Substitutions in a minibinder against a DUF3168 protein

The target is a DUF3168 domain-containing protein from Rhizorhabdus.

Target sequence: MEEWLRAKMLASAGITAIAGNHVDWGLRPAGDQMPGIGLTVISNPLARRMTGKPTWRDARVQADCWATTPGEAIRLGRAIEDQFEGLRETVDGKKYRVFVIDADGKTEPDAARIAHRAQVDLRISYQV

Starting minibinder: QSAIERIKAALGLSDRKWSDIMEAAVDKEHGDENGIFYDVALKYVEEALKAAEELQKKENSDTIKRAKKRLEVLKKALQ

Structure prediction before any mutation:
Amino acid sequence: MEEWLRAKMLASAGITAIAGNHVDWGLRPAGDQMPGIGLTVISNPLARRMTGKPTWRDARVQADCWATTPGEAIRLGRAIEDQFEGLRETVDGKKYRVFVIDADGKTEPDAARIAHRAQVDLRISYQV
Amino acid sequence: QSAIERIKAALGLSDRKWSDIMEAAVDKEHGDENGIFYDVALKYVEEALKAAEELQKKENSDTIKRAKKRLEVLKKALQ
């Protein structure tokens, strides 16, 4: 799932027009990665549904859209939403389905980095 | 406060109830389990769409328009 999500973002013309190749899991590197996207798995429960059917995961992923202006951070978040809202995709026989749980609202300043952050929350259902 | 959080507040929907709606949409995508809850989840999404329409009348913004689109995707997944 993680490799698929990052690769899909990097293949998106709308996302890369703003963030370039600055799409990373975990910590956002300092300095020269704005605008950029930090990805975090908030939850990905195992064995939540013991039904005997093929194993499916239902991950919640938070995308942090960093920029030097609030408007650019929001536009980056909207580019993610445009790419992923309702997406269905099969890659190497594995099915992916994405719902955007929440997007935009407000940016949060980060005094340490002189930056703004907009959050996009994704729910990603995928075959293991 | 995002548009989805405003809609949840207007309907008195908890985070747990909202999570249950999302789980129902995922379950329907994967198979035929628990069909009875799909109708309940669909009704909640329809109520959320009505609340979004009212917010749009007060505040004609892209934020609310996008929240409506997200809710329509959920509605379709539950049908």

All structures and binding effects here are model predictions, and experiments might show something different.

The starting design serves as the template. The first candidate has leucine in place of both Gln1 and Glu29, and glycine in place of Arg70. Gln1 grazes target Lys106, Glu29 forms salt bridges with target Arg88 and Arg97, and Arg70 pairs with target Glu81 and Asp102. The candidate is inferior by the score and has no reliable pose. Lost charge pairing may contribute, though the substitutions cannot be judged separately.

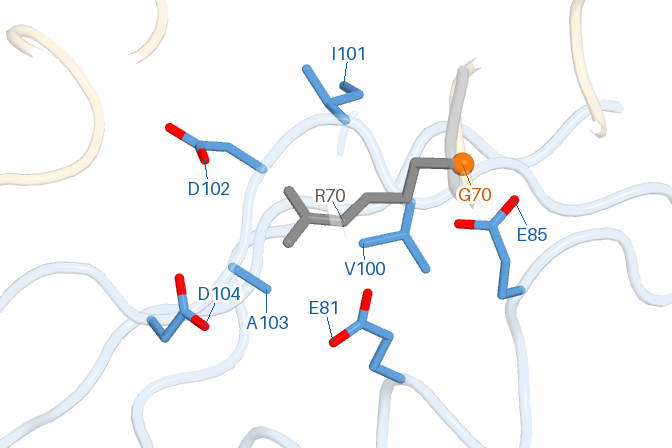
Glycine in place of Arg70, overlaid on the template's pose near target Glu81 and Asp102, with the old side chain gray, the new residue orange and target residues blue. Each close-up shows one of several predicted models, with close polar atoms joined by dashes; the text follows the consensus of the predictions, so the two can differ.

Next come threonine in place of His30, histidine in place of Glu33 and arginine in place of Val73. On the target, His30 touches Trp56 and Ser125, Glu33 brushes Lys53, and Val73 rests against Glu85 and Phe99. This candidate comes out behind in the prediction, its placement uncertain. A long, charged arginine may fit poorly where valine meets an aromatic ring.

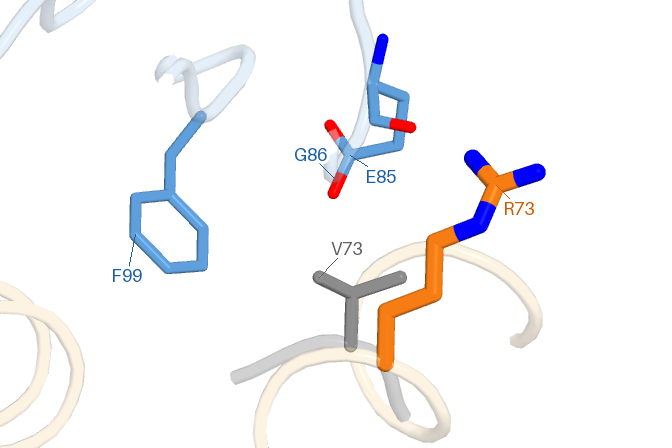
Arginine in place of Val73, near target Glu85 and Phe99.

Another candidate puts lysine in place of Glu23 and Arg66, and aspartate in place of Glu29. Glu23 pairs with target Arg48 and Arg49, Glu29 with target Arg88 and Arg97, and Arg66 with target Glu81 and Asp82. The combination is expected to reduce affinity, and no dependable pose emerges. Reversing a charge beside arginines is one plausible cause.

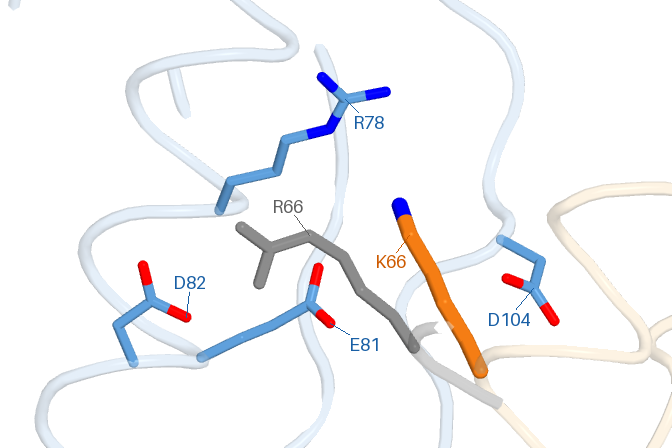
Lysine in place of Arg66, near target Arg78, Glu81 and Asp82.

Alanine in place of Leu11, in helix 1, is tried with arginine in place of Lys69, in helix 4. Neither original residue touches the target consistently. The candidate is far superior by the score and becomes the template. Ala11 stays out of contact, while Arg69 forms salt bridges with target Asp82 and Glu85. Its broad, positively charged tip probably suits this acidic patch, although Ala11 may share the credit.

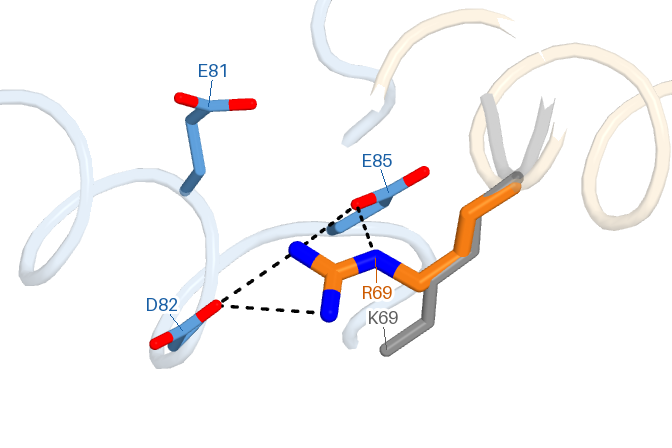
Arginine in place of Lys69, near target Asp82 and Glu85.

The next substitutions are glutamine in place of Arg16, arginine in place of Lys76 and valine in place of Ala77. Of the old residues, only Ala77 has a steady contact, with target Phe99. The prediction puts this candidate ahead, so it is the new template. Gln16 and Arg76 make no lasting contact, but Val77 keeps the one with Phe99, which binder Glu29 now also touches. Fuller nonpolar coverage of the ring could explain the gain.

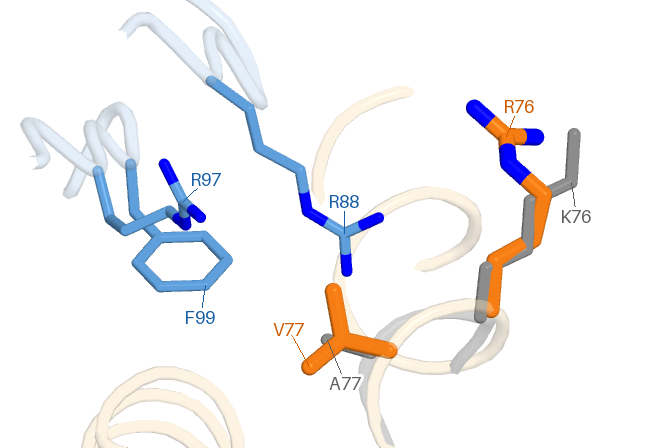
Valine in place of Ala77 and arginine in place of Lys76, near target Arg88, Arg97 and Phe99.

Lysine in place of Glu29 is tested alone. This helix 2 glutamate pairs with target Arg88 and Arg97 and lies against Phe99. The substitution is expected to reduce affinity sharply. The model cannot place the binder with confidence, probably because the arginines repel the added positive charge.

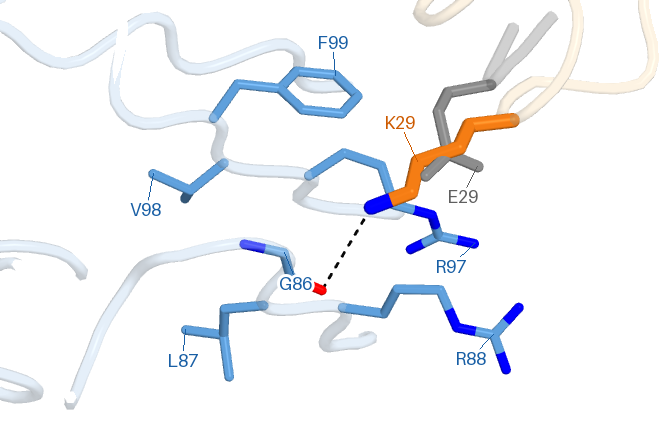
Lysine in place of Glu29, near target Arg88, Arg97 and Phe99.

One candidate combines glutamate in place of Ser2, valine in place of Met22 and tyrosine in place of Glu23. Ser2 skims target Asp102 and Asp104, Met22 lies across target Phe99, Ile101 and Arg123, and Glu23 now pairs with that arginine. It comes out far behind in the prediction. Glu2 and Tyr23 hold no steady contact, Val22 scarcely reaches the target, and binder Arg70 loses its salt bridge to target Asp102. These losses may add up.

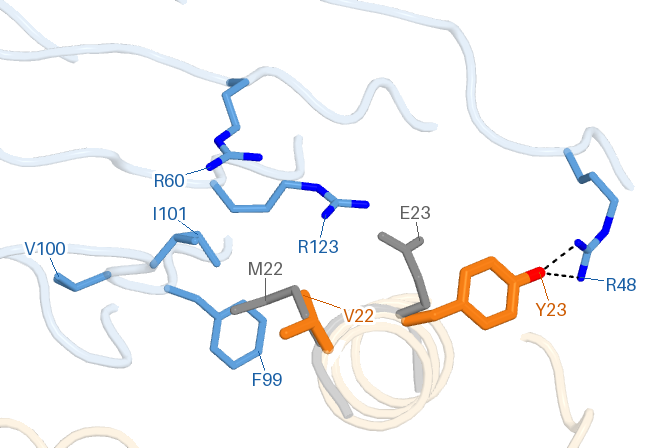
Valine in place of Met22 and tyrosine in place of Glu23, near target Phe99, Ile101 and Arg123.

Serine in place of Ile4 alters a helix 1 residue that only brushes target Ile101 and Asp102. This is expected to enhance affinity, and the candidate takes over as the template. Ser4 hydrogen-bonds to Asp102, and binder His30 recovers an earlier hydrogen bond to target Ser125. A small hydroxyl likely suits the carboxylate better than a hydrocarbon does.

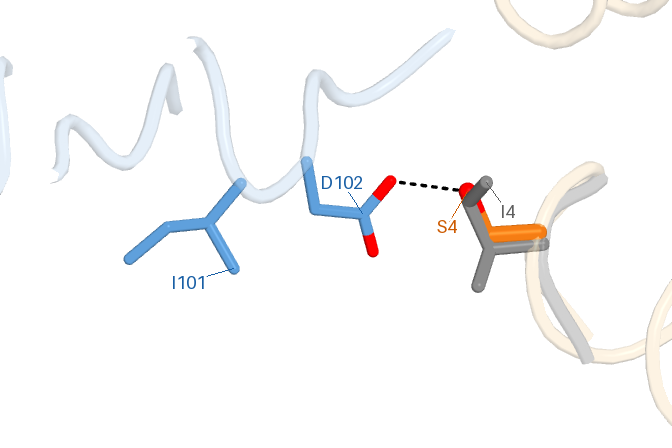
Serine in place of Ile4, near target Ile101 and Asp102.

Glutamine in place of Glu23, serine in place of Asp62 and isoleucine in place of Arg70 follow. Their current salt-bridge partners on the target are Arg60 and Arg123 for Glu23, Arg78 for Asp62, and Glu81 and Asp102 for Arg70. By the score, the candidate is far inferior, and it lacks a trustworthy pose. Neutralizing all these residues probably removes too much complementary charge.

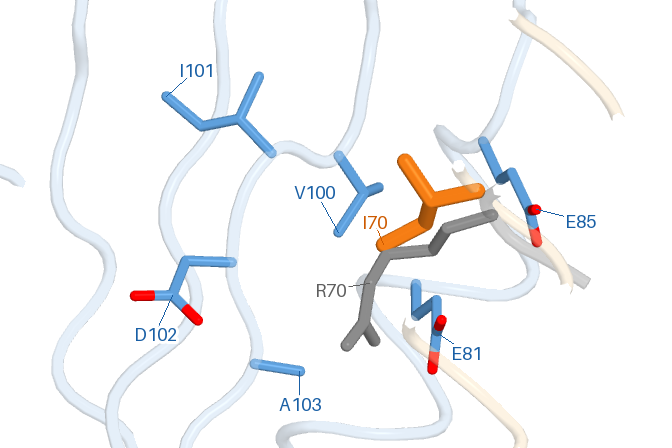
Isoleucine in place of Arg70, near target Glu81, Glu85 and Asp102.

Lysine in place of Ala25 is paired with glutamate in place of Val77. Both old side chains sit against target Phe99. A large reduction in affinity is expected, and the binder's position becomes uncertain. Crowding the ring with charged groups may cost them favorable contact with water.

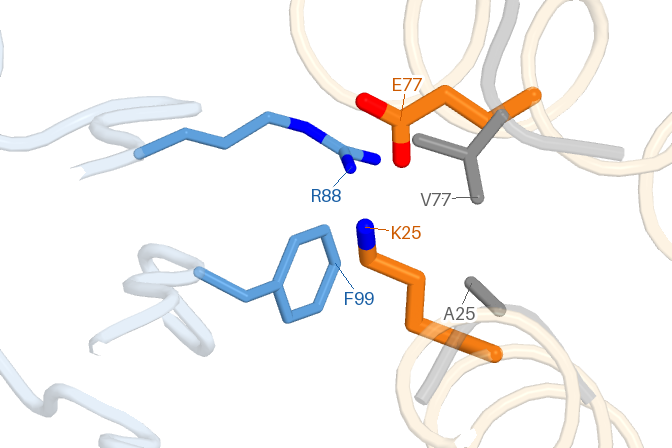
Lysine in place of Ala25 and glutamate in place of Val77, near target Arg88 and Phe99.

Another pairing is valine in place of Glu29 with glutamine in place of Val77. Both old residues touch target Phe99, and Glu29 also bridges to target Arg88 and Arg97. The prediction is about level, and the template stays. Val29 nestles against target Trp56, Arg97 and Phe99, while Gln77 keeps the ring contact and hydrogen-bonds to Arg97. The salt bridges thus seem replaceable, perhaps because these new contacts compensate.

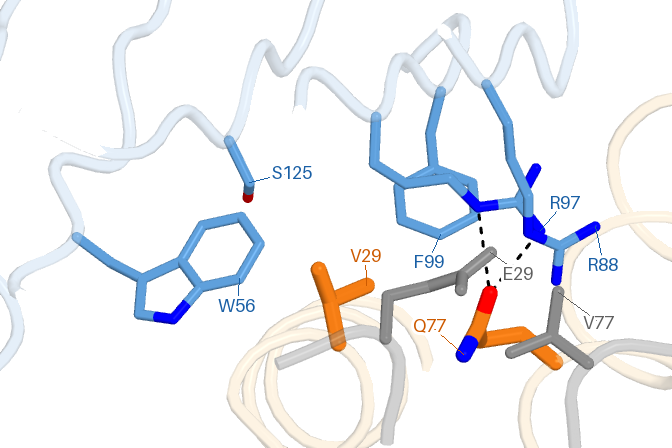
Valine in place of Glu29 and glutamine in place of Val77, near target Trp56, Arg97 and Phe99.

Glutamate in place of Ser4 changes the residue that hydrogen-bonds to target Asp102. The candidate is far inferior by the score. Glu4 presses its negative charge against Asp102, and binder Arg70 loses its salt bridge there. Repulsion probably disturbs both positions.

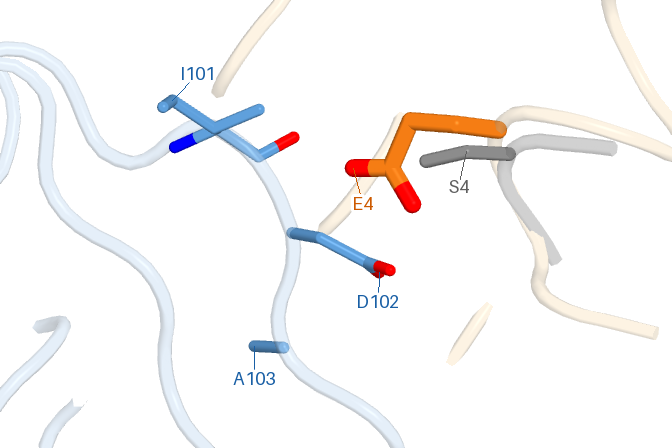
Glutamate in place of Ser4, near target Ile101 and Asp102.

Isoleucine in place of Met22 tests the helix 2 residue spanning target Phe99, Ile101 and Arg123. Predicted affinity is essentially unchanged, and the template is kept. Ile22 retains only the Ile101 contact, while binder Ser2 gains a hydrogen bond to target Asp102. Methionine's full reach appears dispensable, at least with isoleucine here.

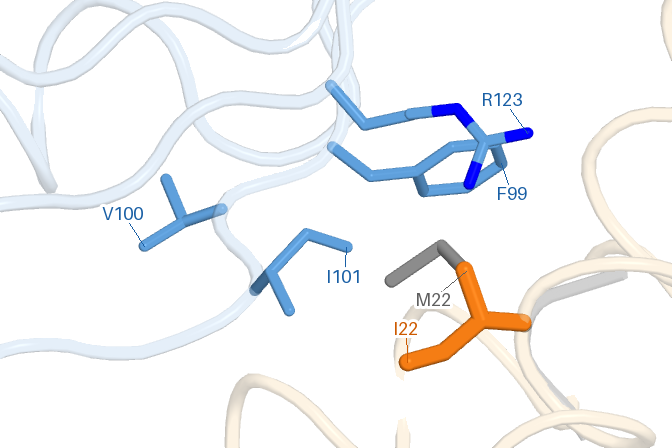
Isoleucine in place of Met22, near target Phe99, Ile101 and Arg123.

Serine in place of Asp32 affects a loop residue with no regular target contact. The candidate scores about the same and is not carried forward. Ser32 also stays clear of the target, which probably explains the indifference.

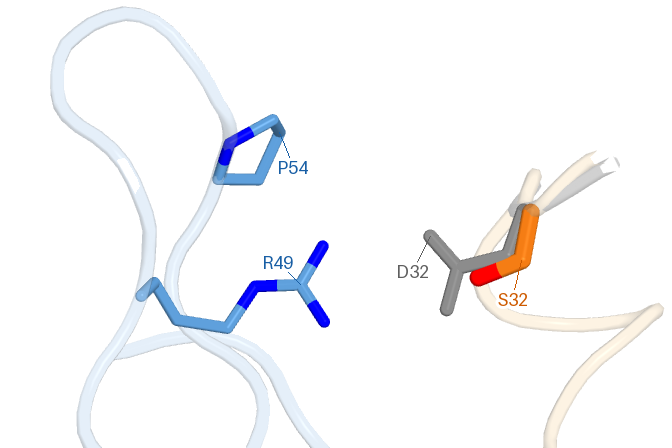
Serine in place of Asp32, with target Arg49 and Pro54.

The next candidate has lysine in place of Ser2, tryptophan in place of Glu29 and valine in place of Asp32. Ser2 grazes target Asp102, Glu29 pairs with target Arg88 and Arg97, and Asp32 has no steady partner. It falls far behind in the prediction. Yet Lys2 pairs with target Asp104 and Asp121, Trp29 lies along target Lys95, Tyr96 and Arg97, and Val32 meets target Trp56. These gains may not offset the loss of position 29's salt bridges and Phe99 contact, together with hydrogen bonds from binder His30 and Arg70.

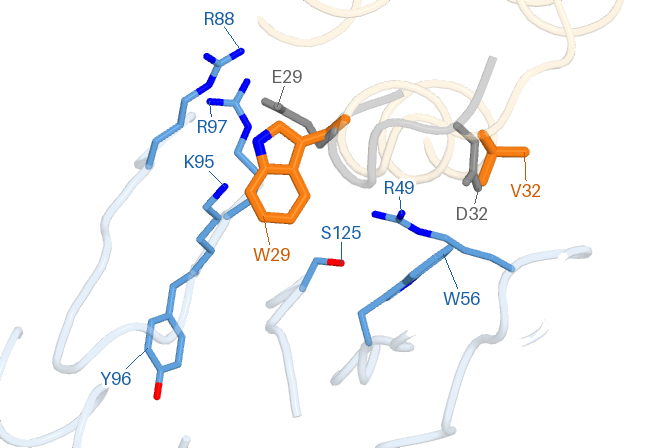
Tryptophan in place of Glu29 and valine in place of Asp32, near target Trp56, Tyr96 and Arg97.

Leucine in place of His30 comes with histidine in place of Arg70. His30 rests on target Trp56 and hydrogen-bonds to Asp58 and Ser125, while Arg70 links target Glu81 and Asp102. The pair is expected to reduce affinity greatly and yields no convincing pose. Leucine's side chain cannot hydrogen-bond, and histidine is shorter than arginine and mostly uncharged, so either could be responsible.

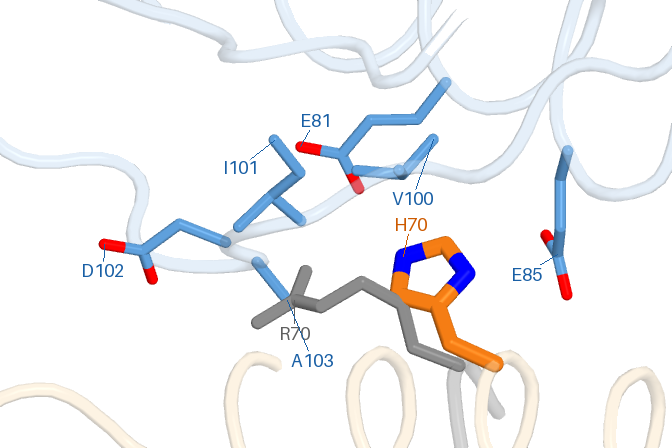
Histidine in place of Arg70, near target Glu81, Glu85 and Asp102.

A further candidate carries lysine in place of Ser4 and Arg66, and glutamate in place of Val26. Ser4 hydrogen-bonds to target Asp102, Arg66 pairs with target Glu81 and Asp82, and Val26 lies against target Phe99 and Arg123. The score rates it far inferior, with no well-defined pose. A charge beside Phe99 is one suspect, but the cause is unresolved.

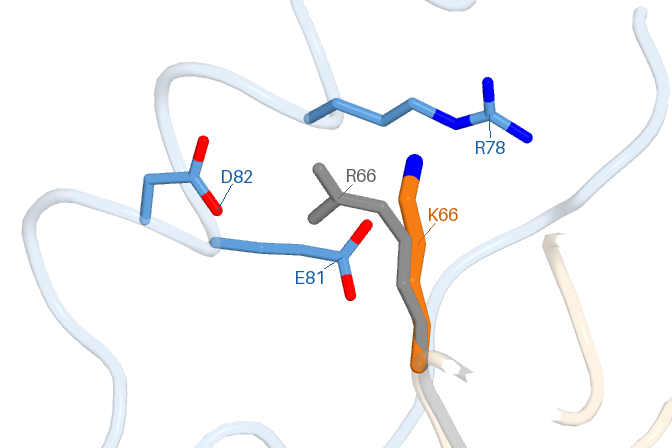
Lysine in place of Arg66, overlaid on the template's pose near target Arg78, Glu81 and Asp82.

The best design overall is the template that gained Ser4, which also carries Ala11, Gln16, Arg69, Arg76 and Val77. It is far superior to the start by the score, and its interface is predicted with confidence.

Final minibinder: QSASERIKAAAGLSDQKWSDIMEAAVDKEHGDENGIFYDVALKYVEEALKAAEELQKKENSDTIKRAKRRLEVLKRVLQ

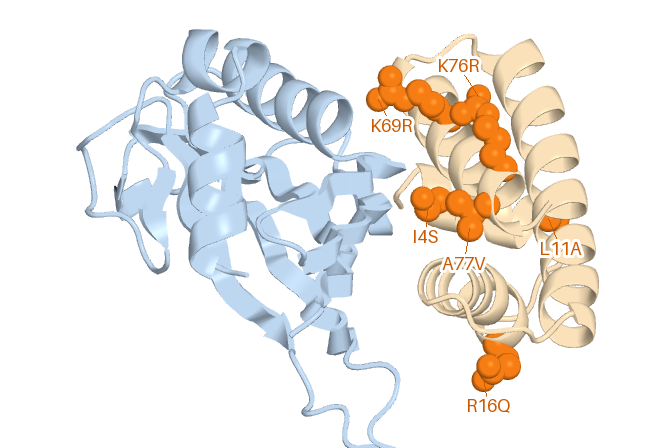
The final complex, with the target pale blue, the binder pale orange and side chains that differ from the start as orange spheres.

The predictions favor a binder that surrounds target Phe99 with mostly nonpolar side chains from helices 2 and 4: Met22, Ala25, Val26, Val73, Leu74 and Val77. Isoleucine is tolerated at 22, but candidates adding charge at 25, 26, 73 or 77 all fall behind, though always with other substitutions present.

Around this center, the model prefers complementary polar groups. Binder arginines at 66, 69 and 70 meet the target's acidic Glu81, Asp82, Glu85 and Asp102, and a small hydroxyl at position 4 also serves Asp102. Binder Glu23, Glu29 and Asp62 face target arginines, although valine at 29 with glutamine at 77 does about as well. Binder His30 supplies packing and hydrogen bonds near target Trp56, Asp58 and Ser125.

The clearest predicted liabilities are like charges: a negative residue at binder position 4 and a positive one at 29. New contacts that come at the expense of established ones need not improve the prediction.